Designing a minibinder for a mycobacterial YbaB/EbfC family protein

How does a small protein cover a surface where oily and aromatic side chains lie among acidic residues and exposed backbone? Burying the oily parts is generally favorable, but polar groups that lose their water need new partners. That is the problem posed by this target, a YbaB/EbfC family DNA-binding protein from Mycobacterium.

Target sequence: MTEAGTNRVGNRFDTAMSDDEYTAAFLKQTEMVQAAVAAFHADCERRSEELGPFGDDVQATLNRDGHLEDLYIDPTALTRYTHLELEDVITDALRGGAERLGAVLVETWHDHYEAENSPIRELLEE

Starting binder, with four helices: LKAYKNSLKRLKRILDIIERESDNEDYIEYLRKAKEAFKELIEEIEENEGDPEKEKEIRVKYIVVRFKFAELIKSGGKEEFELDESDYEKVL

This is the structural model for those sequences.
């Protein structure tokens, strides 16, 4: 059962394996974990792009890494806000955008790394 | 973490055999670096039993070590075995 269809490698279950069989099983499990990590990062990229700008009069667009890609300021904002108020609105847009991005990335992390059949979860729980 | 130690110990012995059978000096050097990383991680596990923060770090490090090992073996020694900060970012 374990040798034919399993991604797991462990001394308690693998003592009968040859060195070649052990290494192959170990590498296969590692490749599955690598693929899962790549899928997680791809999903992080996709979800971050789907978020779009954050804010109203000041709109911040952040990439997956949290870097500011675009900042839109409503042309009328200079006439409606004092300079101190505008600073606060800009700060709020950046902070809110970062908080929203962080929440999405954490949610994505849970979706991928805490799924019941996740090879990463299985490895981390060993 | 005992399963991690058991796997690393088994692979270290396997690498001893691969090293003895190889005549590629670069590959031999990288295999030795991998064995050193395995040894250091085994020692780190033993030194930090019961420390939850260290156990988290060790689990991530184990995944990274596995990735670098897989790259080394699949490349046949064209990929060096080096651990750095960027490797940890790839996992998280």
């Amino acid at each position: 059962m374990t040798e034919a269809g399993t991604n797991r490698v462990g001394n308690r279950f693998d003592t009968a394996m040859s060195d070649d069989e052990y290494t192959a099983a170990f590498l296969k499990q590692t490749e599955m974990v690598q693929a899962a990590v790549a899928a997680f990062h791809a999903d992080c990229e996709r979800r971050s792009e789907e978020l779009g700008p954050f804010g109203d009069d000041v709109q911040a667009t952040l990439n997956r890494d949290g870097h500011l890609e675009d900042l839109y300021i409503d042309p009328t904002a200079l006439t409606r806000y004092t300079h101190l108020e505008l600073e606060d609105v800009i700060t709020d847009a950046l902070r809110g955008g970062a908080e929203r991005l962080g929440a999405v990335l954490v949610e994505t992390w849970h979706d991928h790394y805490e799924a019941e059949n996740s090879p990463i979860r299985e490895l981390l729980e060993e | 973490l005992k399963a991690y130690k058991n796997s690393l110990k088994r692979l270290k012995r396997i690498l001893d055999i691969i090293e003895r059978e190889s005549d590629n000096e670069d590959y031999i050097e990288y295999l030795r670096k991998a064995k050193e990383a395995f040894k250091e991680l085994i020692e780190e596990i033993e030194e930090n039993e019961g420390d939850p923060e260290k156990e988290k770090e060790i689990r991530v490090k184990y995944i990274v070590v596995r990735f670098k090992f897989a790259e080394l073996i699949k490349s046949g020694g064209k990929e060096e075995f080096e651990l750095d900060e960027s490797d940890y970012e790839k996992v998280l």

All structures and binding changes here are computed predictions, not experimental observations. Each round makes substitutions in the parent sequence, the best binder so far.

Q: Round 1 makes A3Y, S7Y and V91I. In helix 1, A3 grazes target E126 and S7 hydrogen bonds to target Y22; in helix 4, the backbone of V91 bonds to target Y113. What do bigger side chains do?

A: Computed binding holds level, and the parent sequence stays. Y3 lies against target R12 and E126, Y7 meets target R12, F13 and F26, and I91 keeps the backbone bond. The added packing may only offset the lost serine bond.

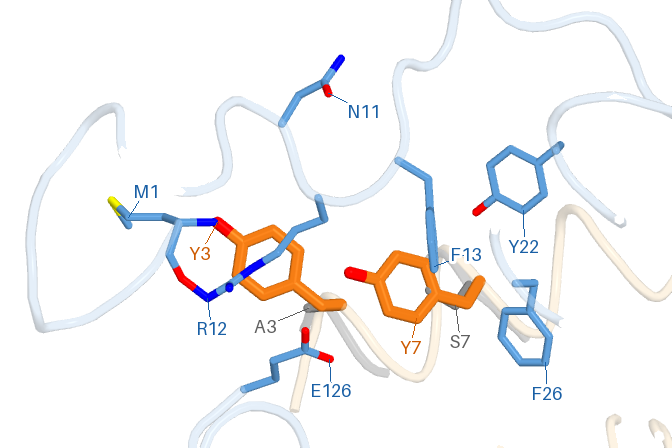
S7Y and A3Y near target R12, F13, Y22 and E126, with old side chains gray, new ones orange and target residues blue. Only one of the repeated predictions is pictured each time, with dashes for its possible hydrogen bonds; the text follows the consensus of the predictions, so the two can differ.

Q: How do L1Y, Y4F and S7A fare in round 2? L1 brushes target E126, Y4 rests on it and bonds to the backbone of target L123, and S7 bonds to target Y22.

A: The variant ranks lower. The binder shifts, none of the new residues holds a contact, and R10 loses its salt bridge to target D19. Removing two hydroxyls may loosen helix 1.

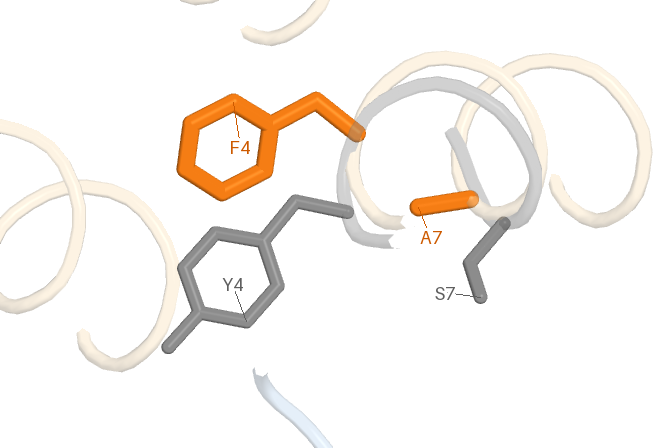
S7A and Y4F, with the old binder laid onto the new pose.

Q: Round 3 tries R10Q, R66M and A70S. R10 pairs with target D19, leans on target Y22 and bonds to target backbone at D14, M17 and S18. In helix 3, R66 touches target F26 and L123 and bonds to target Q29, T30 and the F26 backbone, while A70 sits against target T30. What follows?

A: A large predicted loss. The binder cannot be placed reliably, plausibly because two networks of arginine hydrogen bonds go at once.

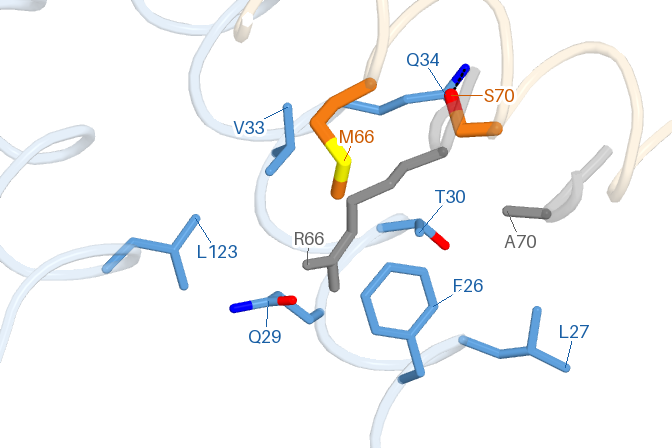
R66M and A70S near target F26, Q29 and T30.

Q: Round 4 brings Y4N, N6H and E89Y. Y4 contacts target L123 and E126, N6 has no steady partner, and E89 in helix 4 skims target H41. Does the ranking move?

A: Hardly at all, so the parent sequence is kept. N4 and H6 only graze the target, and Y89 holds no contact. The tyrosine at position 4 appears dispensable.

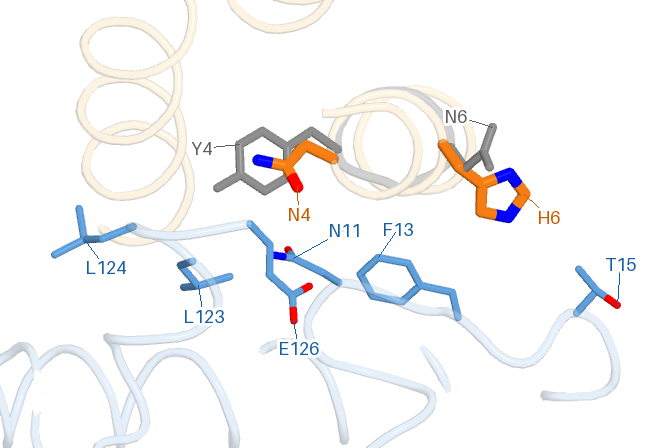
N6H and Y4N near target N11, T15, L123 and E126.

Q: What about R66P, A70L and E71R in round 5? Along helix 3, R66 bonds to target F26, Q29 and T30, A70 touches target T30, and E71 just reaches target Q34.

A: Computed binding goes down sharply, with no dependable arrangement of the complex. Proline probably disturbs the helix as well as removing the arginine's bonds, and leucine may crowd the alanine's space.

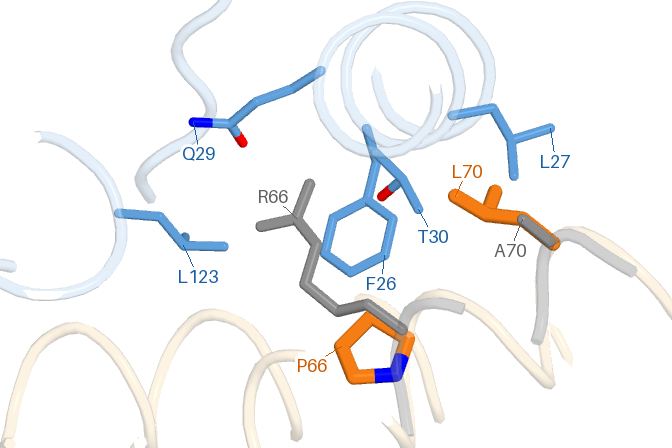
R66P and A70L laid onto the earlier pose, near target F26, L27 and T30.

Q: Round 6 makes N6D, L11Y and I63E. N6 lacks a partner, L11 lies against target Y22 and F26, and I63 in helix 3 meets target L124. Which way does it go?

A: The design ranks far lower, and its placement is uncertain. Putting a charged glutamate against a leucine is a likely cost, though the substitutions are not separated.

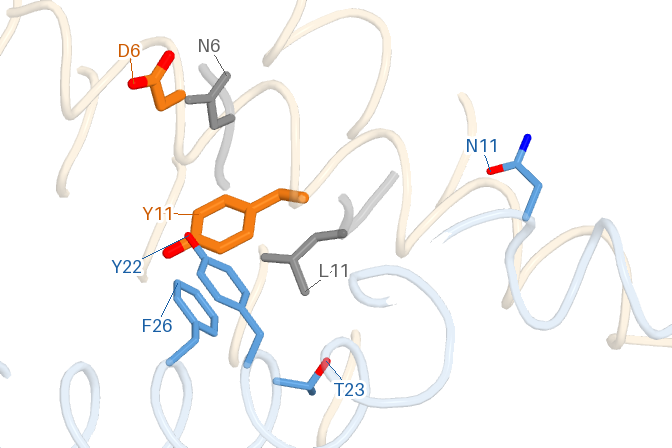
L11Y and N6D near target N11, Y22 and F26.

Q: Round 7 combines R10K, E71F and L92Q. R10 engages target D19, Y22 and nearby backbone, E71 grazes target Q34, and the terminal L92 brushes target F40, H41 and W109. What is the effect?

A: The predicted loss is large. K10 keeps only target Y22, and binder A70 and V91 lose their contacts too. In this pose, lysine seems unable to replace arginine's several hydrogen bonds.

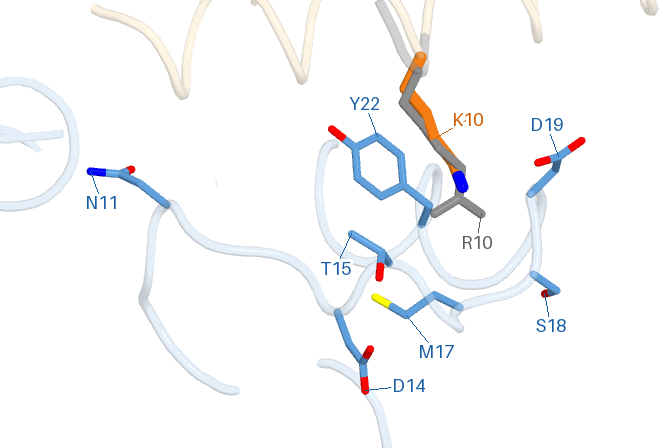
R10K near target D14, M17, S18, D19 and Y22.

Q: In round 8 come R66N, V91L and L92R. R66 reaches target F26, Q29, T30 and L123, V91 bonds to target Y113, and L92 has only glancing contacts. Higher or lower?

A: It ranks lower. N66 touches target F26 but makes no hydrogen bonds, probably because it is too short. L91 trades the backbone bond for packing against target V37, and R92 finds no partner.

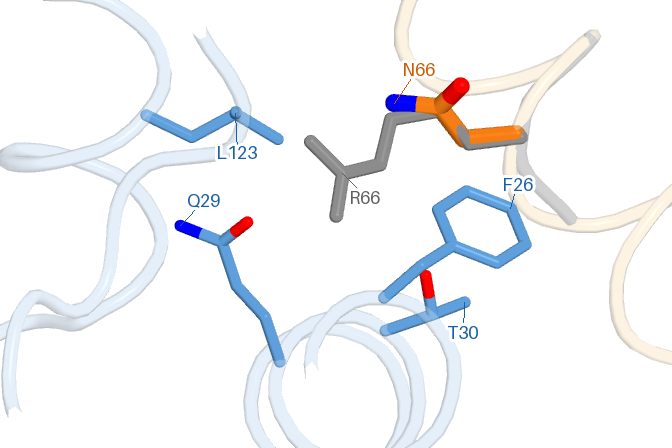
R66N near target F26, Q29, T30 and L123.

Q: Round 9 tests R10Y, I63S and F69W. R10 bonds around target D19, I63 touches target L124, and F69 in helix 3 covers target F26 and L27. How does it fare?

A: Computed binding goes far down. With no trustworthy pose, contacts cannot identify the cause, though a charge and two hydrophobic shapes change together.

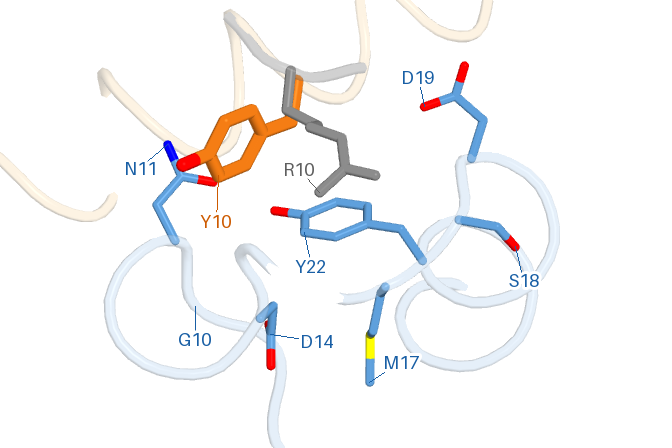
R10Y laid onto the earlier pose, near target M17, D19 and Y22.

Q: What do R10A, K90W and V91Y do in round 10? R10 forms the salt bridge to target D19, while K90 and V91 bond through their backbones to target H41 and Y113, respectively.

A: They bring a large predicted loss. A10 touches target R8 and Y22, both new rings reach target V37, and only W90 keeps its backbone bond. The extra packing apparently cannot repay the missing polar contacts.

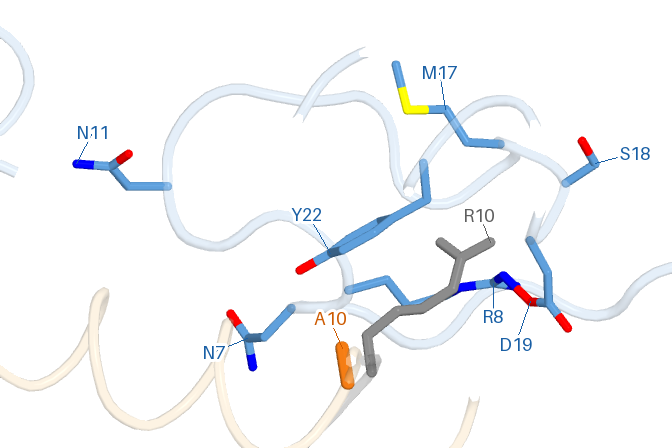
R10A near target R8, D19 and Y22.

Q: Round 11 makes R10K, I14V and R59Y. R10 bonds around target D19, I14 rests on that same aspartate, and R59 in helix 3 touches target L124 and bonds to target backbone at L124 and E126. What happens?

A: There is a predicted gain, and this becomes the parent sequence. The binder shifts, so K10 lies along target F13 and F26 and bonds to target Q29 and the E126 backbone. V14 meets target Y22 and F26, while Y59 packs against target Y113 and L124 and bonds to the former's backbone. Binder Y4 and S7 let go, and binder R13 takes up target M17 and Y22. Since R10K also appears in round 7, the gain likely depends on its companions and the new pose.

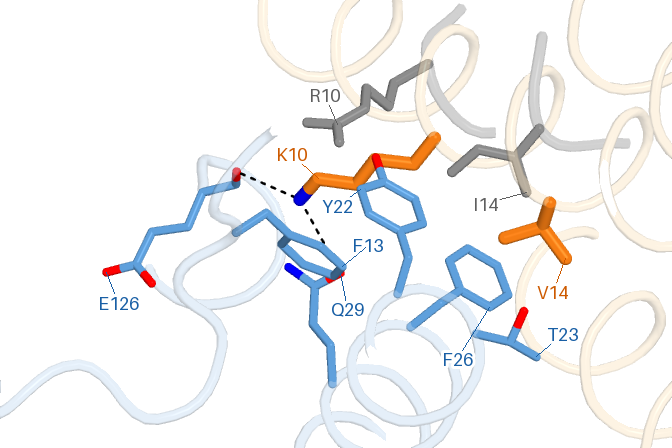
R10K and I14V near target F13, Y22, F26 and Q29, with the old binder laid onto the new pose.

Q: Round 12 tries L11Y, R66L and F67S. L11 now touches target F26, R66 still bonds to target Q29 and T30, and F67 in helix 3 spans target T30, V33, Q34 and V37. Where does it rank?

A: Far lower, with no reliable placement. Leucine's side chain cannot hydrogen bond and serine cannot cover a ring's footprint, so helix 3 probably loses its hold.

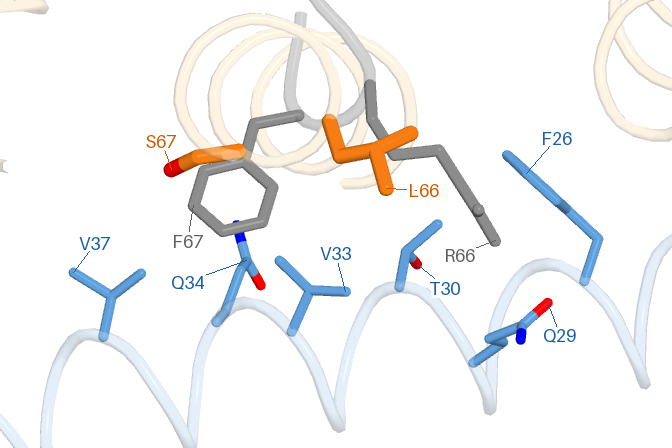
R66L and F67S near target Q29, T30, V33 and V37.

Q: Round 13 pairs L11Y with R13I and Y62M. L11 meets target F26, R13 touches target Y22 and bonds to target backbone at T15 and M17, and Y62 in helix 3 rests on target L124. What results?

A: Computed binding is about unchanged, and the parent sequence stands. Y11 and I13 keep the packing, but R13's bonds go, M62 holds no contact, and binder Y59 loses its hydrogen bond. The contacts do not explain why this costs so little.

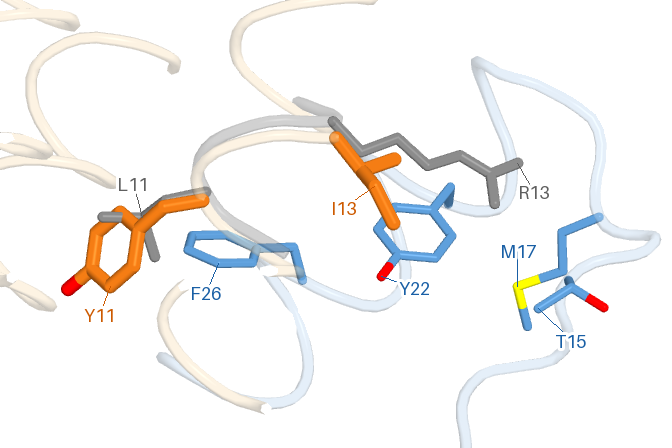
R13I and L11Y near target T15, M17, Y22 and F26.

Q: And L11Y, R13K and F67L in round 14? L11 touches target F26, R13 holds target T15, M17 and Y22, and F67 lies along the target helix from T30 to V37.

A: Computed binding drops steeply. Y11 keeps its contact, K13 merely brushes target D14, L67 reaches only target V33 and Q34, and binder R66 loses its bond to target T30. Given round 13, the missing ring at 67 is the likeliest cause.

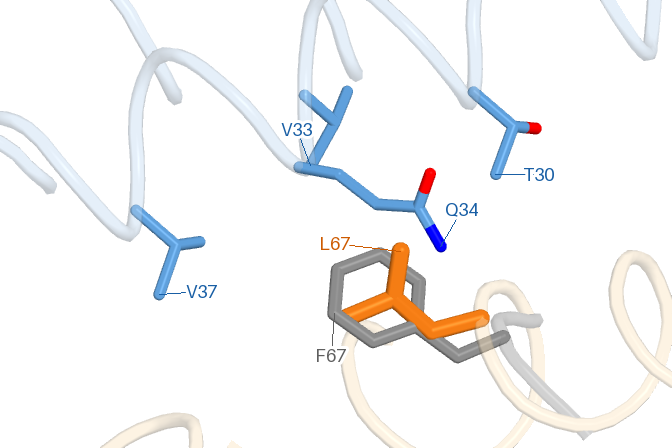
F67L near target T30, V33, Q34 and V37.

Q: Round 15 makes V14I, Y59R and R66Y. V14 touches target Y22 and F26, Y59 engages target Y113 and L124, and R66 bonds to target Q29 and T30. How does it compare?

A: It ranks much lower. I14 adds target T23, but R59 loses target Y113, and Y66 bonds to target Q29 without T30. Reversing two round 11 substitutions and replacing R66 could both contribute.

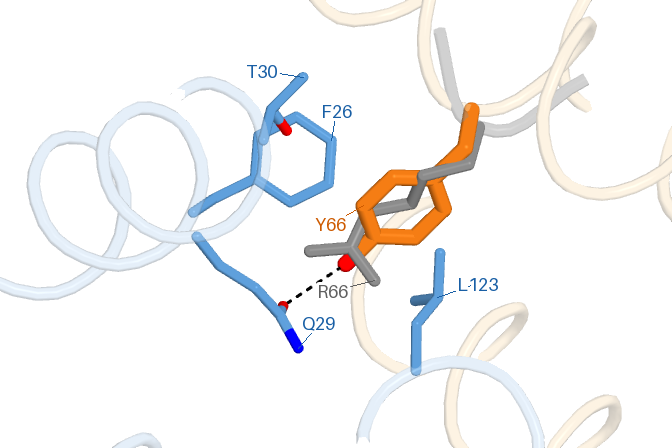
R66Y near target F26, Q29, T30 and L123.

Q: Round 16 introduces R20G, R66T and F67T. R20 in helix 1 forms a salt bridge with target D19, while R66 and F67 cover the target helix from F26 to V37. What is predicted?

A: A large loss in computed binding. The pose moves, the salt bridge disappears, T66 retains only target F26, and T67 only target T30 and Q34. Threonines are probably too short here, and they, like glycine, tend to weaken helices.

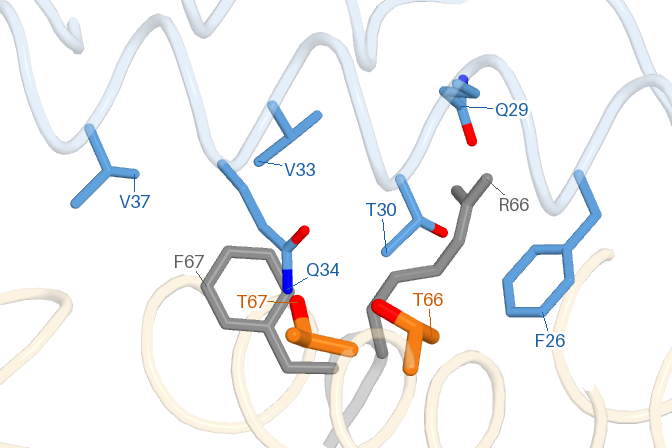
F67T and R66T near target F26, T30, Q34 and V37.

Q: What comes of E21G, F69Y and L92V in round 17? E21 in helix 1 sits near the like charges of target D19 and D20, F69 touches target F26, and L92 meets target W109 and bonds through its backbone to target R64.

A: The variant ranks far lower. G21 and Y69 hold no contacts, and V92 only skims the target. Any relief of repulsion seems outweighed by lost packing or a more flexible helix.

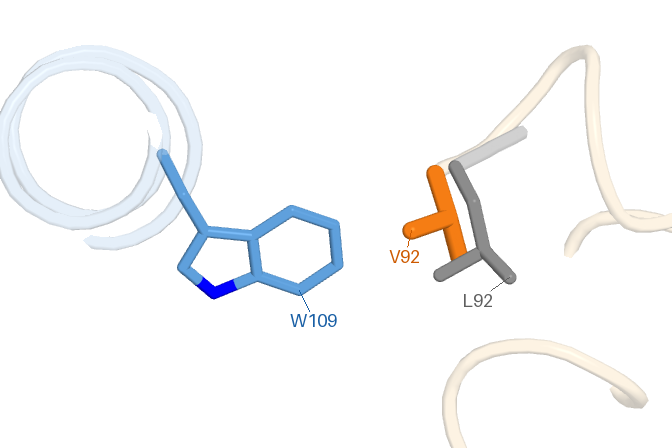
L92V near target W109.

Q: Round 18 uses N6H, L11Y and R66S. N6 grazes target E126, L11 touches target F26, and R66 contacts target F26, Q29 and T30. What changes?

A: Computed binding goes down. H6 has no partner, Y11 keeps its contact, and S66 scarcely reaches target T30. N6H and L11Y each appear in an earlier neutral round, which points to losing the arginine as the cause.

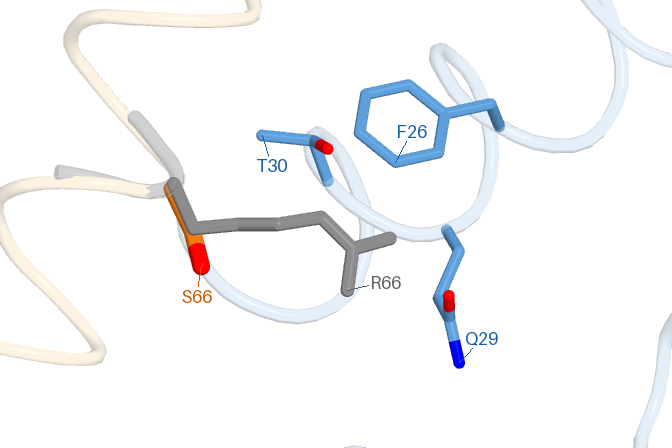
R66S near target F26, Q29 and T30.

Q: Round 19 makes A3I, E43S and Y62F. A3 touches target E125, E43 in helix 2 has no steady target contact, and Y62 lies against target L124. How does this one do?

A: It ranks higher and becomes the parent sequence. I3 and F62 keep the same partners, and S43 still has none. A snugger hydrophobic fit is possible, but the contacts do not explain the gain or single out a substitution.

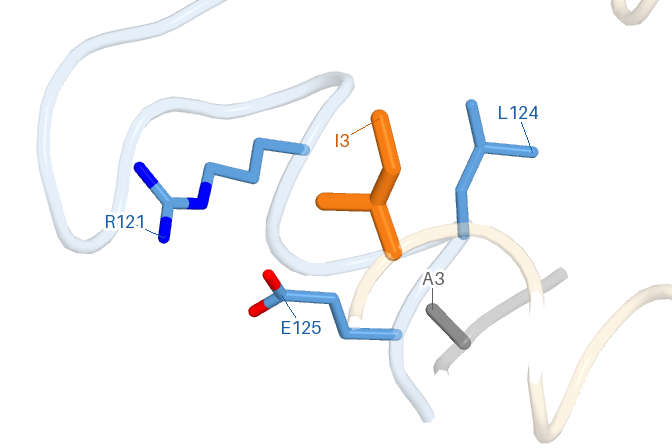
A3I near target R121, L124 and E125.

The best design comes from round 19. It carries A3I, R10K, I14V, E43S, R59Y and Y62F, ranks far above the start, and has a confidently predicted interface.

Final sequence: LKIYKNSLKKLKRVLDIIERESDNEDYIEYLRKAKEAFKELISEIEENEGDPEKEKEIYVKFIVVRFKFAELIKSGGKEEFELDESDYEKVL

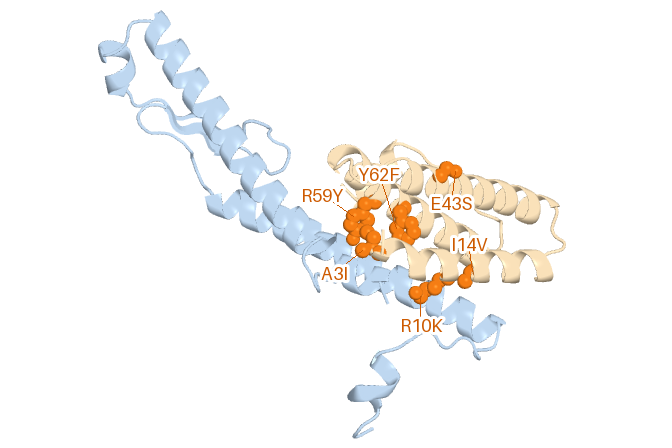
The whole final complex, with the target pale blue, the binder pale orange and side chains that differ from the start as orange spheres.

The predictions favor a binder anchored by helix 3. Position 66 suits arginine, long enough to lie on target F26 while bonding to target Q29 and T30. Position 67 suits phenylalanine, which spans target T30 to V37. Every variant replacing either ranks lower, although always alongside other substitutions. Around them, the favored design places Y59, F62 and I63 over the patch formed by target Y113 and L124, F69 on target F26, and a small A70 against target T30.

On helix 1, the predictions favor K10 and V14 against target Y22 and F26, as a set with Y59. Positions 4, 6, 11 and 13 appear more tolerant. At the other end, binder residues 90 to 92 offer backbone hydrogen bonds to target H41, Y113 and R64.

The predictions argue against shortening 66 or 67, putting polar side chains at 63, introducing proline or glycine into the contacting helices, and giving up position 10's hydrogen bonds without new ones to replace them.